User: The target is an anti-sigma factor antagonist from Streptomyces, possibly a single domain of it: MEEGQYYPRLDGPRRAAGGTTVLELRGDLDILAVSVLSDRLDEFTGAQGADLVIDLRAVTFIDCAGLSLLSRARHRTRQRGGRLRLTGVVAGGSVARLLRMTGLRGDFETVPEEAGSEDALAADGADRDGLPAGADDIAVA

The starting nanobody, numbered sequentially along its chain, is: DVQLQASGGGSVQAGGSLRLSCVASQNISSFFFMGWYRQVPGSQRERVALIIGGEIDYAGSVEGRFTISRDNAKNSIYLQMNNLKPEDSAVYYCRALLEYLYWGQGTQVTVSS

Where does it sit?

Model: On a mostly helical surface. The nanobody's CDR1 and CDR3 meet the target's Cys64 and Thr102, while CDR2 covers the target's Ser68 and Leu104 and pairs with its Arg72 and Arg74. All structures and outcomes here are computed predictions, with no binding measurements behind them. Each mutant is built on, and compared with, the best design so far, called the reference.

User: What does L98W do in CDR3?

Model: It ranks lower. The binder's Leu98 has no stable contact to lose, yet tryptophan leaves the complex without a reliable placement. The contacts don't explain why.

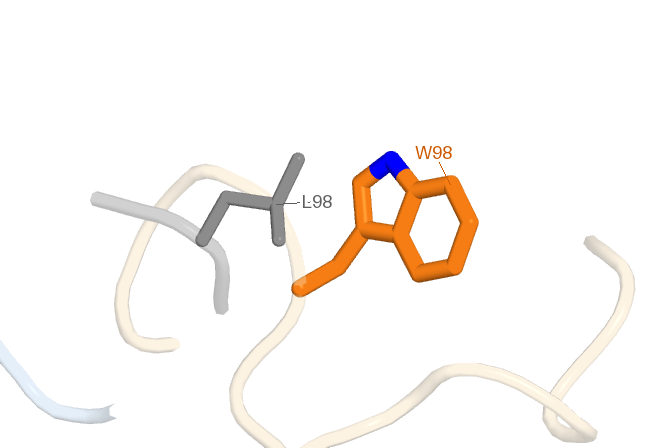
L98W, with no target residue near enough to draw; close-ups show old side chains gray, new ones orange and target residues blue. Only one of the repeated predictions is pictured each time, with dashes for its possible hydrogen bonds; the text follows the consensus of the predictions, so the two can differ.

User: And I52V in CDR2?

Model: Predicted binding is weaker. Ile52 rests against the target's Ser68 and Ser71, whereas the valine mutant's position is uncertain. One carbon fewer may loosen the fit.

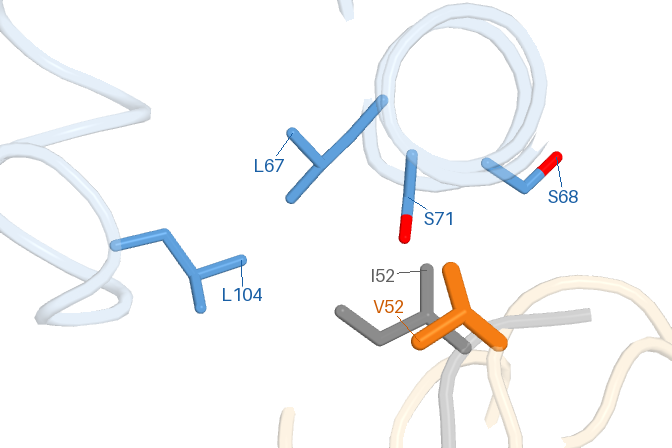
I52V beside the target's Leu67, Ser68, Ser71 and Leu104.

User: What about E55H with D57N, both in CDR2?

Model: The pair is predicted to be deleterious. Glu55 and Asp57 form salt bridges with the target's Arg72 and Arg74, respectively. Removing both charges may explain why no dependable pose emerges, but neither change is isolated.

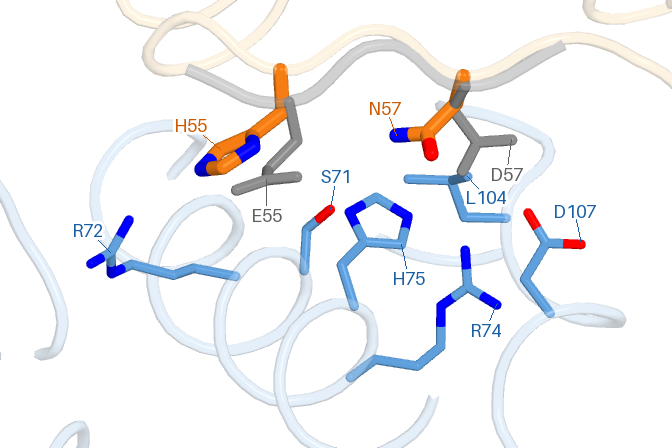
E55H and D57N near the target's Arg72, Arg74 and Asp107.

User: How does I52S fare?

Model: It comes out behind in the prediction, with no trustworthy placement. Small, polar serine probably cannot replace isoleucine's packing against the target's Ser68 and Ser71.

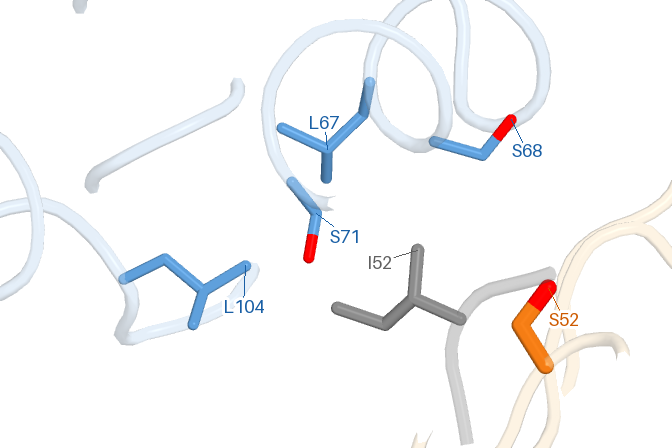
I52S with the target's Leu67, Ser68, Ser71 and Leu104.

User: What happens with L97W in CDR3?

Model: This mutant ranks higher and becomes the reference. Leucine touches only the target's Cys64. Tryptophan keeps that contact and adds the target's Leu98 as the pose shifts, so its broad ring plausibly covers more nonpolar surface.

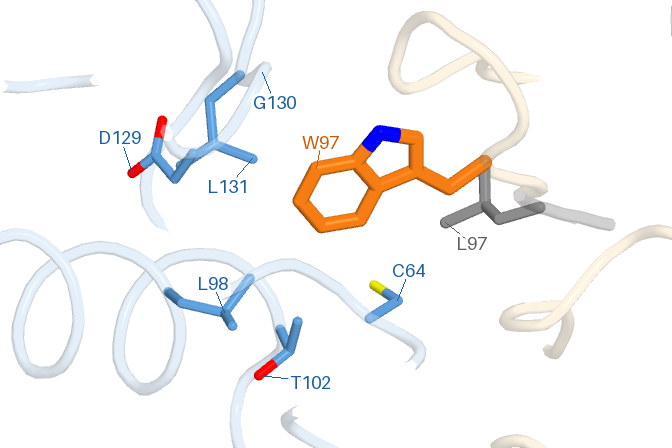
L97W near the target's Cys64, Leu98 and Thr102.

User: Suppose I52N is combined with W97Y?

Model: Predicted binding is much weaker. In the reference, Ile52 lies against the target's Leu67, Ser68 and Leu104, and Trp97 against its Cys64 and Leu98. The mutant has no credible pose, and either loss of hydrophobic surface could be responsible.

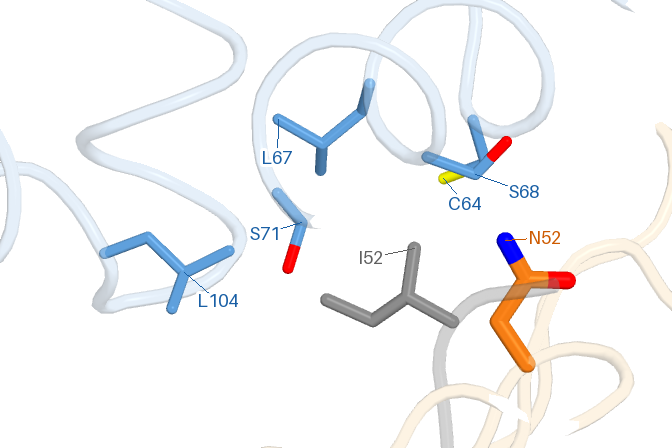
I52N beside the target's Leu67, Ser68 and Leu104.

User: And I52Y with G53Q?

Model: They rank far lower, and the docking becomes uncertain. Both enlarge CDR2 where it meets the target's Ser68, which Ile52 presses on and Gly53 grazes. Crowding from either is plausible.

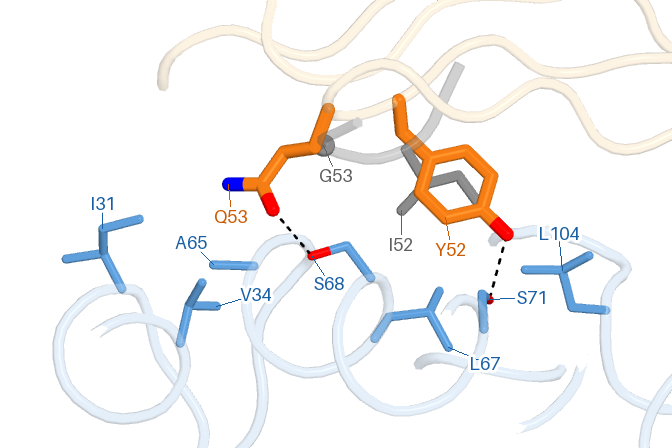
I52Y and G53Q near the target's Val34, Leu67 and Ser68.

User: What does F32D do in CDR1?

Model: It is predicted to bind worse. Phe32 covers the target's Ile31, Cys64 and Ala65, while aspartate only brushes Cys64 in a shifted pose. A charge probably suits this nonpolar patch poorly.

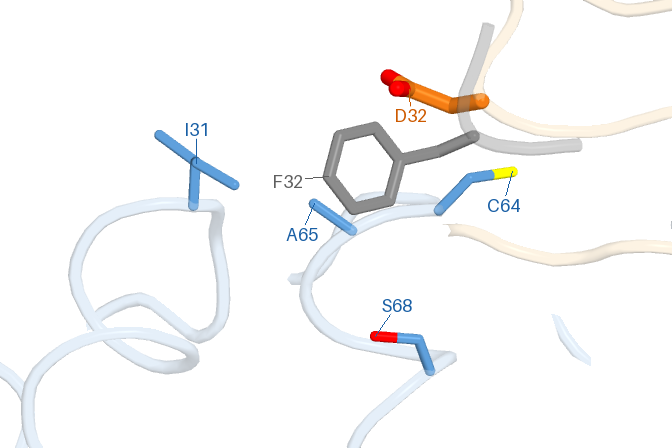
F32D with the target's Ile31, Cys64 and Ala65.

User: How about G53D?

Model: The prediction puts it far behind, without a reliable pose. Gly53 just reaches the target's Ser68. There may be no room for a side chain, or the loop may need glycine's flexibility.

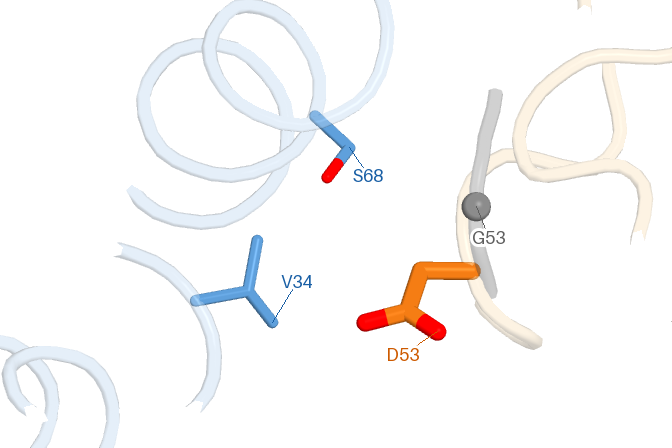
G53D near the target's Val34 and Ser68.

User: And L50R in CDR2?

Model: It is predicted to be strongly deleterious. Leu50 sits against the target's Leu104, and with arginine no convincing arrangement appears. A long, charged side chain likely disrupts this hydrophobic pairing.

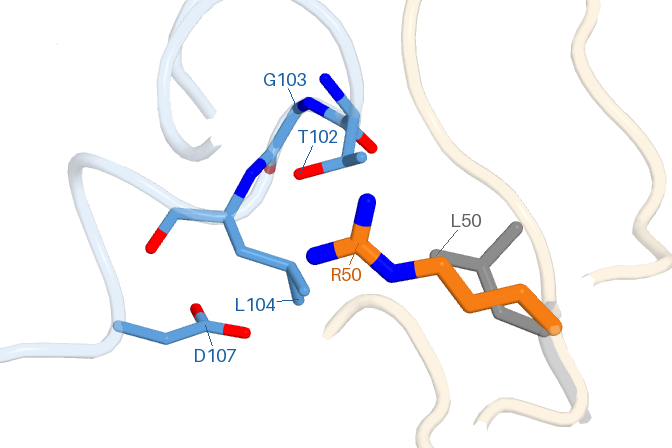
L50R beside the target's Thr102, Leu104 and Asp107.

User: What comes of I52F with D57P?

Model: This mutant ranks lower. Phe52 keeps isoleucine's contacts and adds the target's Ser71. Pro57 touches the target's Leu104 but gives up the salt bridge to its Arg74. The pose shifts, moving the binder's Arg47 from Leu104 to the target's Gly103. Neither change can be blamed alone.

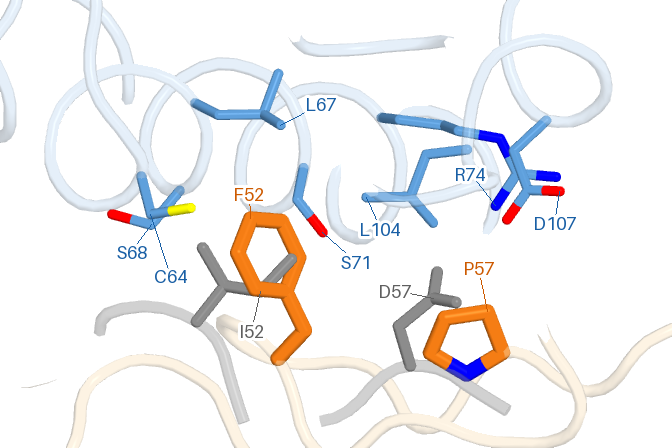
I52F and D57P near the target's Ser71, Arg74 and Leu104.

User: What about F33Y in CDR1?

Model: Predicted binding is far weaker. Phe33 nestles against the target's Cys64 and Thr102, but the tyrosine mutant cannot be placed with confidence. The added hydroxyl may be hard to accommodate there.

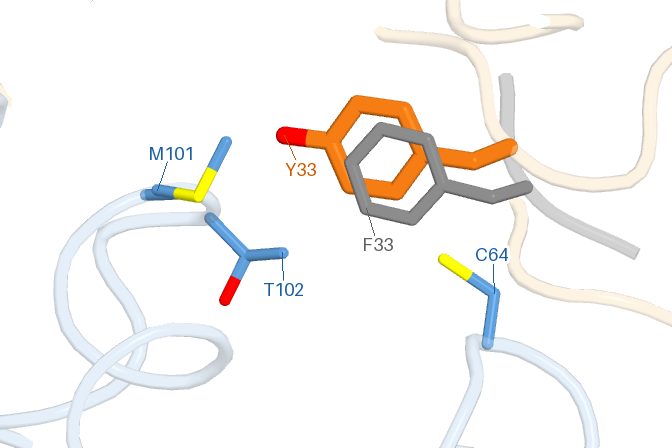
F33Y with the target's Cys64, Met101 and Thr102.

User: How does L101H in CDR3 fare?

Model: It comes out far ahead in the prediction and is the new reference. Leucine grazes the target's Met101, while histidine lightly touches Pro132, Ala133, Ala135 and Asp137 in the target's C-terminal tail. The pose shifts, and the framework gains contacts: Tyr37 and Gln44 with the target's Val140, and Arg45 with its Ile138. This wider interface may matter more than histidine's own contacts.

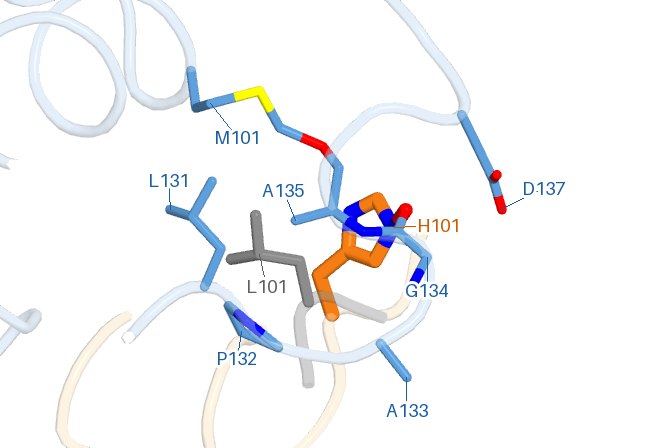
L101H near the target's Met101, Pro132, Ala133, Ala135 and Asp137.

User: And I52M together with E55R?

Model: They rank much lower, with no dependable placement. Methionine replaces a branched side chain against the target's Leu67 and Ser68, and arginine puts a positive charge where Glu55 pairs with the target's Arg72. Repulsion is plausible, though the changes aren't separated.

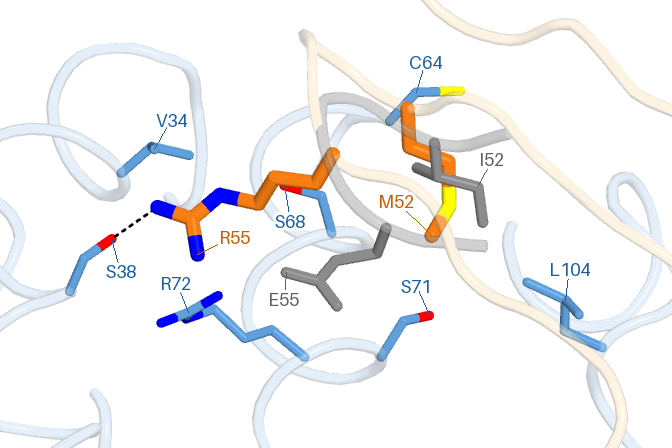
I52M and E55R beside the target's Ser68, Ser71 and Arg72.

User: What if F33Y comes with E99R in CDR3?

Model: The mutant is predicted to bind much worse. Tyr33 retains the contacts with the target's Cys64 and Thr102, but Arg99 loses glutamate's light touch on the target's Pro132 and Ala133. The binder's Gln44 and Trp97 also let go of the tail, at Val140 and Pro132. F33Y alone ranks far lower on an earlier reference, so E99R need not be the cause.

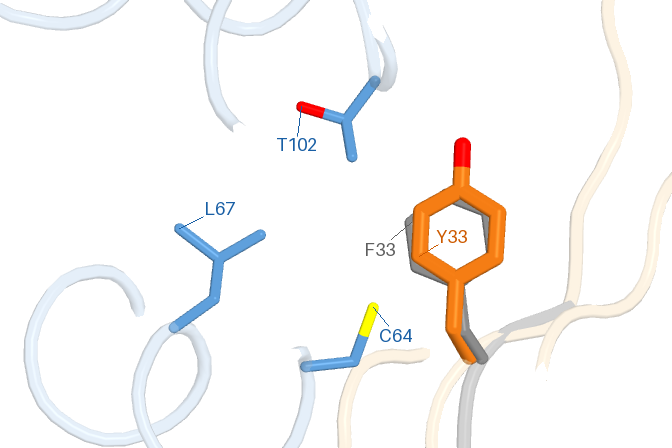
F33Y near the target's Cys64, Leu67 and Thr102.

User: What about F32N with H101F?

Model: The pair is predicted to be beneficial and becomes the reference. Phe101 trades histidine's light contacts for packing on the target's Cys64, Leu98, Met101, Thr102 and Leu131. Asn32 keeps the target's Cys64 and Ala65 but drops its Ile31 and Ser68. The binder's Trp97 loses the target's Leu98 and Pro132, and its Tyr100 loses the target's Ala133. Filling a largely hydrophobic pocket could outweigh those losses, but neither change is tested alone.

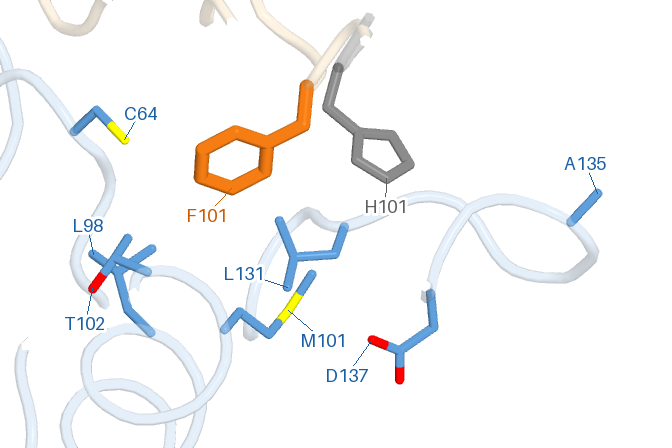
H101F among the target's Cys64, Leu98, Met101, Thr102 and Leu131.

User: And D57N by itself?

Model: It is predicted to be neutral, so the reference stays. Here Asp57 touches the target's Leu104 and lies near the like charge of its Asp107, with no bridge to its Arg74. Asparagine hydrogen-bonds to Asp107 instead, and the binder's Tyr100 picks up the target's Gly134, without a net gain.

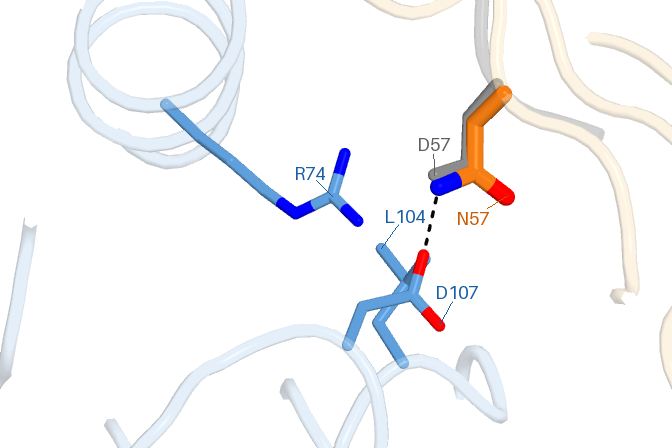
D57N near the target's Arg74, Leu104 and Asp107.

User: Which design is best overall?

Model: The one carrying F32N, L97W and L101F, the last reached through histidine. It ranks far higher than the start, and its predicted interface is confident: DVQLQASGGGSVQAGGSLRLSCVASQNISSFNFMGWYRQVPGSQRERVALIIGGEIDYAGSVEGRFTISRDNAKNSIYLQMNNLKPEDSAVYYCRAWLEYFYWGQGTQVTVSS

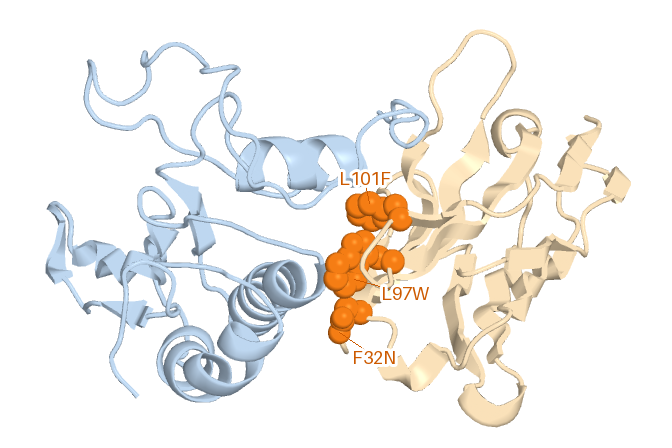
The final complex, with the target pale blue, the binder pale orange and side chains that differ from the start as orange spheres.

User: So what does this target want from a binder?

Model: The predictions favor aromatic side chains around the target's Cys64 and Thr102: the binder's Phe33, Trp97 and Phe101. They also favor aliphatic packing, with Leu50 on the target's Leu104 and Ile52 on its Leu67 and Ser68, beside a glycine at binder position 53.

Polar contacts surround this core. The binder's Glu55 and Arg47 form salt bridges with the target's Arg72 and Asp107, while its Tyr37, Arg47 and Arg95 hydrogen-bond to the target's backbone from Met101 to Gly103. Framework residues Tyr37, Gln44, Arg45 and Trp103 hold the target's tail from Ile138 to Ala141. Binder position 57 accepts aspartate or asparagine, and position 32 tolerates asparagine, at least alongside Phe101.

In the binder, the predictions argue against aspartate at 32 or 53, tyrosine at 33, arginine at 50 and tryptophan at 98. Every mutant replacing Ile52 or Glu55 also ranks lower, although Glu55 is only ever altered alongside another change.